Side-chain changes in an antibody Fv against a bacterial minor capsid protein

The surface that the antibody covers on this minor capsid protein is made of β-strands and adjoining loops, with acidic and polar side chains set among hydrophobic ones. All structures and binding effects described here are computed estimates that experiments would have to confirm.

Target sequence: MAKPMRRSLLIHTVEYLEYKGEDDSWGGSDNYAEPVKLERVRIEPKKTFVSNGNGDSVVMQTLLFHDAVHSTPITFKEKSKVIFNGKEMTVSKVSDFYDRSRLHHVEVALV

Starting Fv: VH: QVQLQQSGAELVKPGASVKLSCKASGYTFTVSLMNWVRQRPEQGLEWIGWINPYNGDTQYNEKFKGKATLTTDTSSSTAYMQLSRLTSEDSAVYFCARYEGTPAFDYWGQGTLVTVSA VL: DIVMTQSPATLSVTPGDRVSLSCRASQSIRYLLHWYQQKSHESPRLLIKYRKTLESGIPSRFSGSGSGSDFTLSINSVEPEDVGVYYCQNSINQRSTFGAGTKLELK

Predicted complex (target, then binder):
Amino acid sequence: MAKPMRRSLLIHTVEYLEYKGEDDSWGGSDNYAEPVKLERVRIEPKKTFVSNGNGDSVVMQTLLFHDAVHSTPITFKEKSKVIFNGKEMTVSKVSDFYDRSRLHHVEVALV
Amino acid sequence: QVQLQQSGAELVKPGASVKLSCKASGYTFTVSLMNWVRQRPEQGLEWIGWINPYNGDTQYNEKFKGKATLTTDTSSSTAYMQLSRLTSEDSAVYFCARYEGTPAFDYWGQGTLVTVSA
Amino acid sequence: DIVMTQSPATLSVTPGDRVSLSCRASQSIRYLLHWYQQKSHESPRLLIKYRKTLESGIPSRFSGSGSGSDFTLSINSVEPEDVGVYYCQNSINQRSTFGAGTKLELK
């Protein structure tokens, strides 16, 4: 049985703006819910290799780690915004990681 | 409780340098950017720049490049701003201010008055 | 560079008045607009973040609206303690630019 991520690793606070849907090309703020603060998350850069059959490339992306026990409860949605230290990033992928049948943590790819 | 305690007033001569400090408490110093803002007498607010205490990265308003140099000491949770080649135009109150997550300054220091006089 | 233009420069009011302060950006800053109050001899205080989200502890008579390049701070019933200078700030690209401020004073 995997333990929750240690709180000592979950040192970051971000702002999260949930994507509400398409339909308003004239105002960005109209497409997003009010900002909510997510406490006790972890922001890390990560190198990822991408292969297209002809060669590899290194992609630098930011990962947000959210622990199911310790982090501010939230359900992540693709296209949502995450602001960290004033840098606005977009949720590109949400990956849920389970310990047997229970959610253990979520990894959120940010671009 | 978050507090930003700034150093005391400075009276300096033209051409000199001064180093201002901003001691942070009540939060983890390295997770937030520390910003500096100038306010000249009876004028508005001017953003000078920020420093990331985690890695030392900085960003400056172009107006202050060469004038201001931002540093930190993480062991004392203190941010510093050195102002060089002072002139009377640099006489002002200087604030430190932080943000975490939100790019808005939720906590400000009390300000440091710098007076440059011959 | 994004220029923030605030109007009016000075607003003289009577307690109980409803007032509106304008902030205009030279290009779109979407929702990245914040409002501050500075009373005489004090540090600025954050009032509103993201054009309309009231900061904790700020009275509900304050509100914000707008998006893109046009923003408004409203006080629905001015009180004597609201005297001071109000600044808008854009935060696009991790930079900050303040408007010149609107001074709110009592008649």

Residues are numbered sequentially along each chain, with antibody residues labelled VH or VL. Each mutant is made from, and compared with, the baseline, the best design up to that point.

1. VL Y50R brings a large predicted loss. The CDR-L2 tyrosine rests against target E15, P35 and I83, whereas the mutant cannot be placed reliably on the target. Arginine might seem a natural partner for E15, but its long, cationic side chain may fit poorly beside proline and isoleucine.

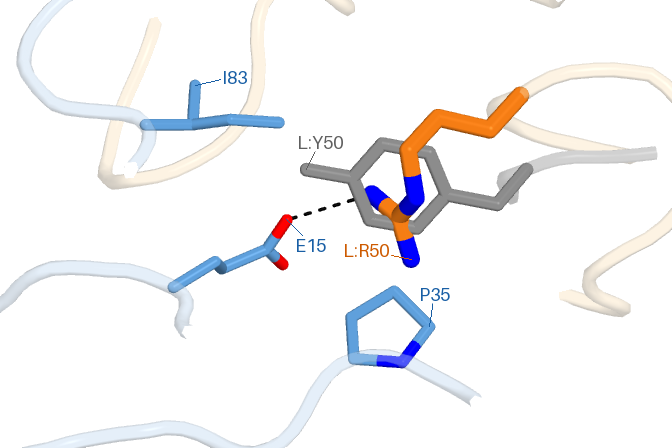
VL Y50R beside target E15, P35 and I83, with the old side chain gray, the new one orange and target residues blue. Only one of the repeated predictions is pictured each time, with dashes for its possible hydrogen bonds; the text goes by what most predictions agree on, which may be fewer bonds.

2. With VH T102S + VL Y50G, predicted binding is much weaker. In the baseline, VH T102 touches and hydrogen-bonds to target E15, which VL Y50 also contacts. The mutant yields no dependable model of the complex. Trimming both side chains may leave this patch poorly covered, though neither change can be blamed individually.

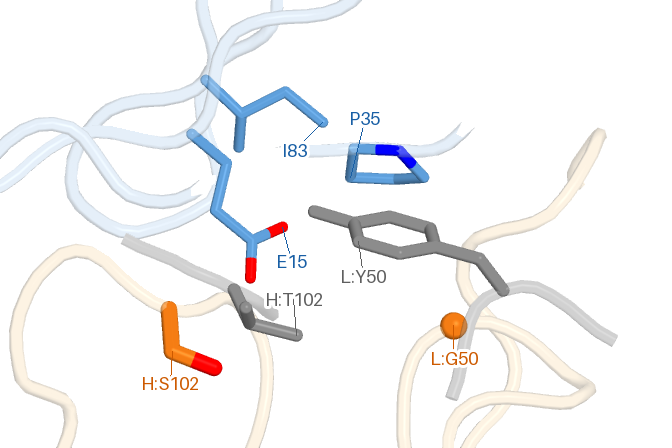
VH T102S + VL Y50G, shown with target E15, P35 and I83.

3. VH P103L leaves predicted binding essentially unchanged. Leucine keeps the CDR-H3 proline's contacts with target I83 and G86 and also reaches K87. New backbone hydrogen bonds form elsewhere, while VL K52 loses its packing against target E34. The site accommodates a larger hydrophobic residue without evident benefit, and the starting design remains the baseline.

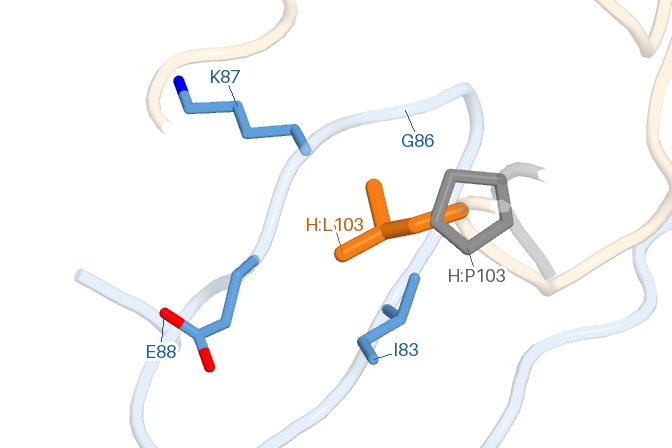
VH P103L near target I83, G86, K87 and E88.

4. VH L33N is predicted to strengthen binding. The CDR-H1 leucine merely lies against target N85; asparagine keeps that contact and adds hydrogen bonds through its side chain and backbone. An amide, able both to donate and to accept, plausibly suits this polar partner better than a hydrocarbon. VH G101 also gains a backbone bond to target G86, and VL Y50 a hydrogen bond to target E15, although VL Q94 loses its bond to target N85. This mutant becomes the baseline.

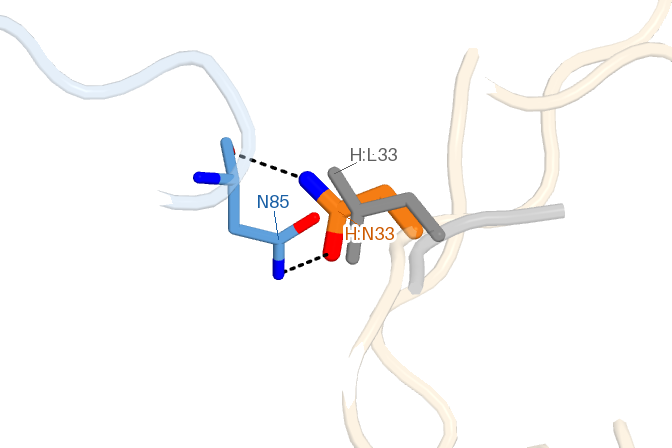
VH L33N next to target N85.

5. For VL Y50D, predicted binding is about the same. Aspartate gives up the tyrosine's hydrogen bond to target E15 and its packing on E15, L17 and I83, keeping P35 while placing a negative charge near E15. A new salt bridge from VL R51 to target E34 may compensate, but the contacts do not fully explain the tolerance. In this baseline, at least, the ring is dispensable.

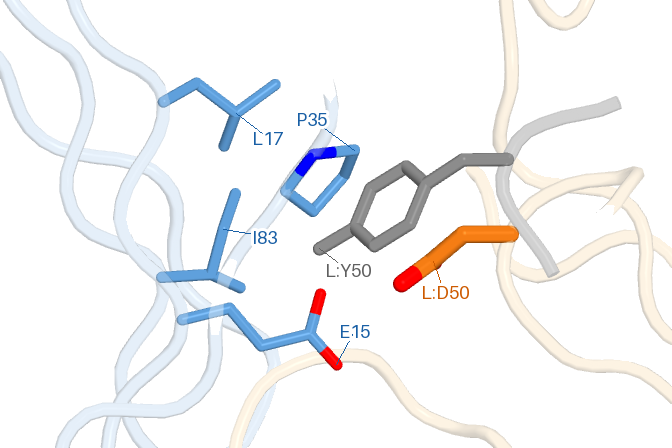
VL Y50D among target E15, L17, P35 and I83.

6. VL R51Q makes little difference to predicted binding. The CDR-L2 arginine forms a salt bridge with target D30, while glutamine finds no lasting partner. The bridge apparently contributes little, perhaps because water competes for both charges.

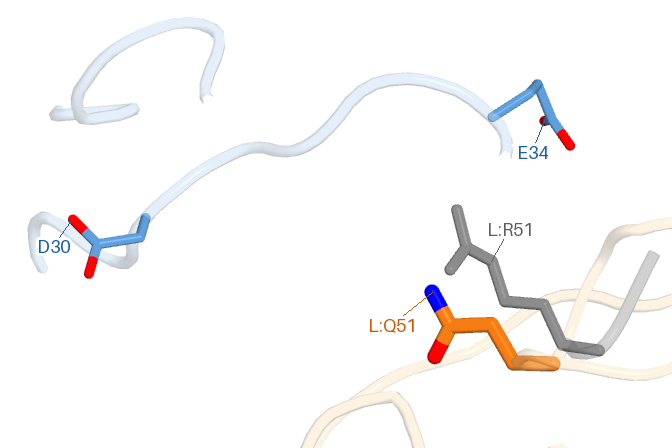
VL R51Q with target D30 and E34.

7. VH Y99W + VL Q94G is predicted to destabilize the complex severely. In the baseline, VH Y99 lies against target N85 and G86, and VL Q94, in CDR-L3, against G86 and K87. No trustworthy binding arrangement emerges for the mutant. Tryptophan could crowd this loop and glycine could withdraw support from it, but their effects cannot be separated.

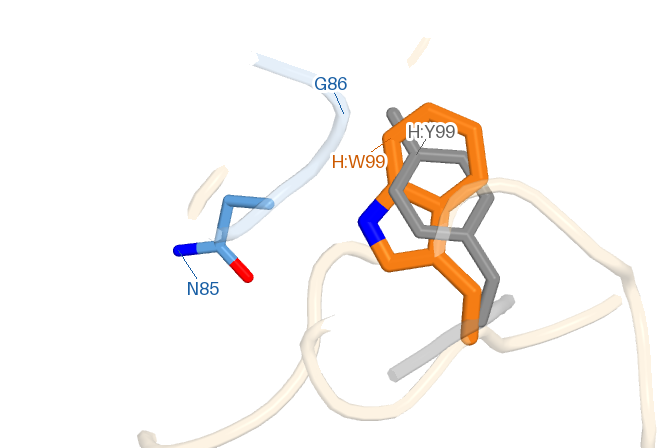
VH Y99W beside target N85 and G86.

8. Predicted binding is sharply reduced by VH N33D. Aspartate still hydrogen-bonds to target N85 through side chain and backbone, but no longer packs against it, and VH V31 loses contact with target I11. These shifts seem small for such a loss. A likely cost is that of removing water from a charged carboxylate, which neither leucine nor asparagine carries.

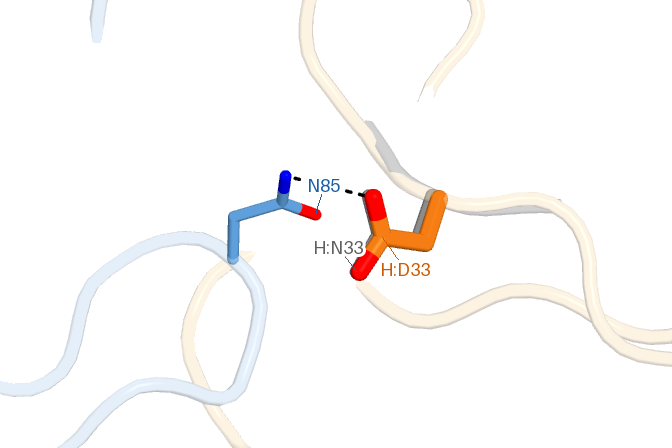
VH N33D next to target N85.

9. VL T53S gives neither a clear predicted gain nor a loss. Serine preserves the CDR-L2 threonine's hydrogen bond to target E34 and also touches P35. Both residues offer a hydroxyl to the carboxylate, and the methyl group appears unnecessary.

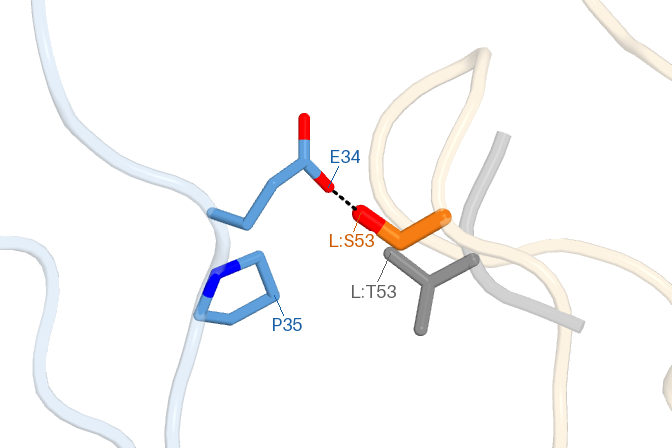
VL T53S with target E34 and P35.

10. VH E100S is predicted to weaken binding. The CDR-H3 glutamate packs against target T13 and forms a salt bridge with K37; serine only grazes E15. Neighbouring hydrogen bonds also disappear, from VH G101 to target G86 and from VH T102 and VL Y50 to target E15. The long acidic side chain may therefore help to position the loop as well as to match the lysine.

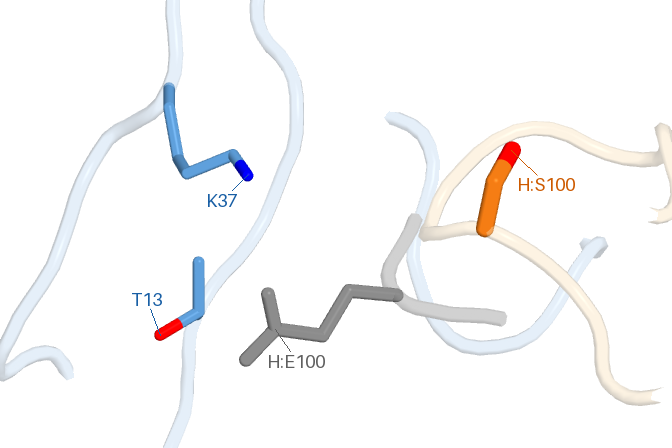
VH E100S near target T13 and K37.

11. With VL Y31R, predicted binding holds steady. The CDR-L1 tyrosine contacts target L17 and Y32 and hydrogen-bonds to E88. Arginine keeps L17, loses Y32 and forms a salt bridge with E88, in what appears to be an even exchange.

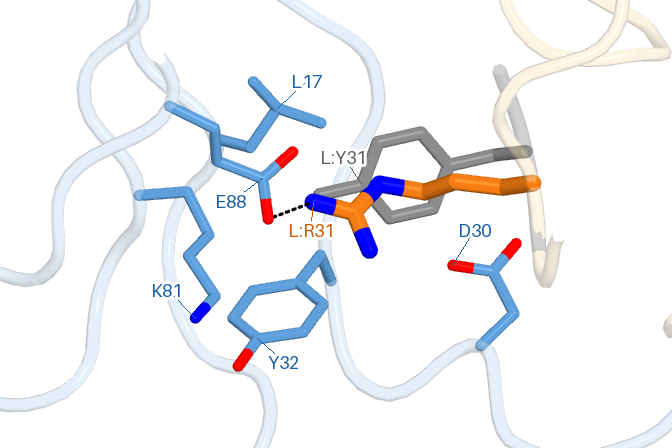
VL Y31R among target L17, D30, Y32, K81 and E88.

12. VL R51K has no appreciable effect on predicted binding. Although still positive, lysine does not maintain the salt bridge with target D30 or any other persistent contact. As with glutamine, the bridge seems expendable, and VH L33N remains the only change carried forward.

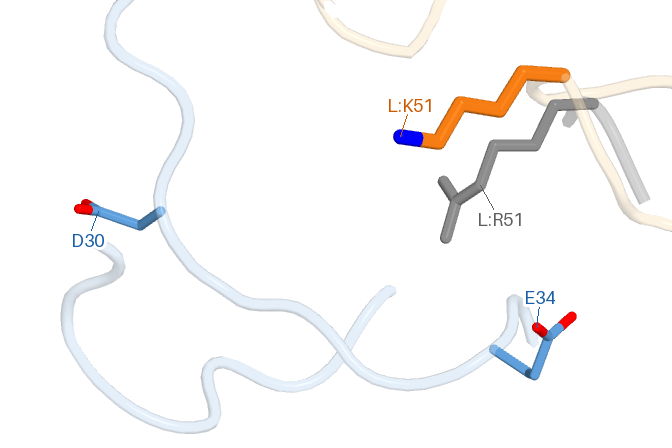
VL R51K with target D30 and E34.

13. Predicted binding is improved by VH S32Y. The CDR-H1 serine scarcely reaches target N85, whereas tyrosine packs against F84 and N85 and hydrogen-bonds to the backbone of T13. Its ring probably covers hydrophobic surface that serine leaves open, with the hydroxyl anchoring the far end. VH V31 also trades target I11 for F84 and gains a backbone bond to N85. The change joins the baseline.

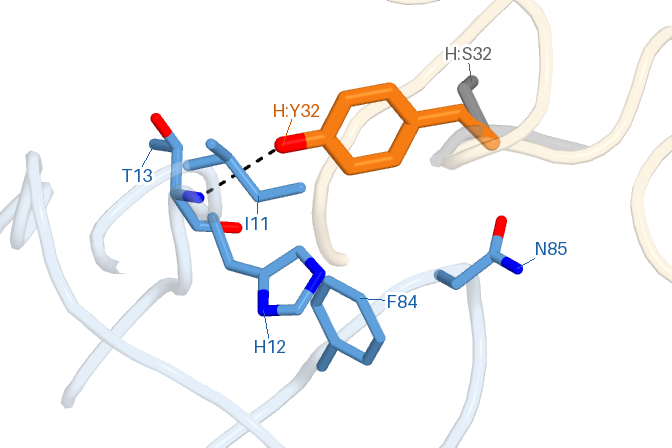
VH S32Y among target I11, H12, T13, F84 and N85.

14. VH T102G + VH P103S yields a predicted gain. The threonine packs against target I83 and bonds through its backbone to E15; glycine instead makes a backbone-to-backbone hydrogen bond with G86. Serine keeps the proline's contact with target G86. Greater backbone freedom may let CDR-H3 settle against this loop, though the credit belongs to the pair. VH E100 leaves target T13 and packs against K37, close to the like charge of E39. Both changes are carried forward.

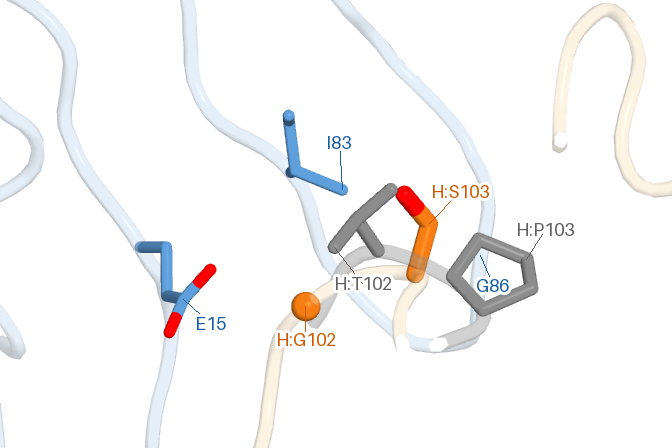
VH T102G + VH P103S near target E15, I83 and G86.

15. VH G102T + VH D106A produces a large predicted loss. The restored threonine keeps glycine's backbone bond to target G86 and touches E15, while VH position 106 makes no sustained target contact as either residue. VH E100 even regains its salt bridge with target K37, so the contacts do not account for the result. Threonine may be less suitable beside VH S103, or the aspartate may support the shape of CDR-H3 from within.

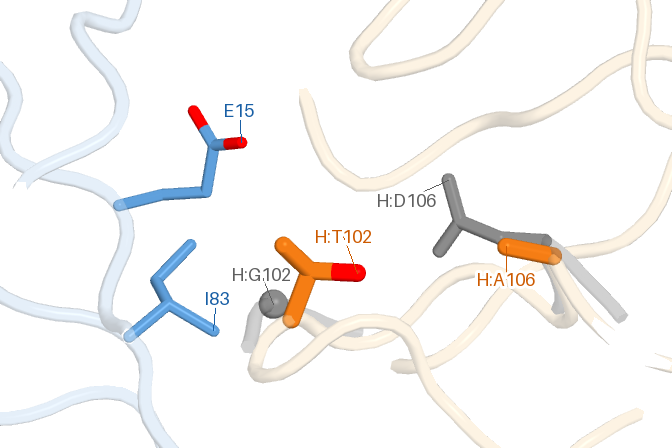
VH G102T + VH D106A, shown with target E15 and I83.

The best design is mutant 14, which carries VH S32Y + VH L33N + VH T102G + VH P103S and an unaltered VL. Its predicted binding is much stronger than that of the starting Fv, although the modelled interface is only moderately certain.

Final Fv: VH: QVQLQQSGAELVKPGASVKLSCKASGYTFTVYNMNWVRQRPEQGLEWIGWINPYNGDTQYNEKFKGKATLTTDTSSSTAYMQLSRLTSEDSAVYFCARYEGGSAFDYWGQGTLVTVSA VL: DIVMTQSPATLSVTPGDRVSLSCRASQSIRYLLHWYQQKSHESPRLLIKYRKTLESGIPSRFSGSGSGSDFTLSINSVEPEDVGVYYCQNSINQRSTFGAGTKLELK

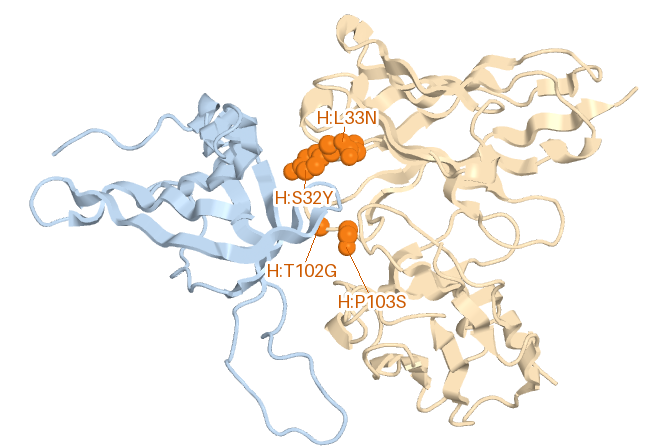
The final complex, with the target pale blue, the antibody pale orange and side chains that differ from the start as orange spheres.

The predictions favor a binder that fits closely around target F84, N85 and G86. They favor tyrosine at VH 32 to cover F84 and reach the T13 backbone, a neutral amide at VH 33 to pair with N85, and glycine with serine at VH 102 and 103 against G86. Glutamate is preferred to serine at VH 100, near target K37. VL covers an acidic flank and is more permissive: tyrosine or arginine serves at VL 31 opposite target E88, either small hydroxyl residue serves at VL 53 opposite E34, and VL 51 need not bridge to D30. The predictions argue against aspartate at VH 33 and arginine at VL 50, and against the combinations VH T102S + VL Y50G, VH Y99W + VL Q94G and VH G102T + VH D106A, whose individual effects remain unresolved.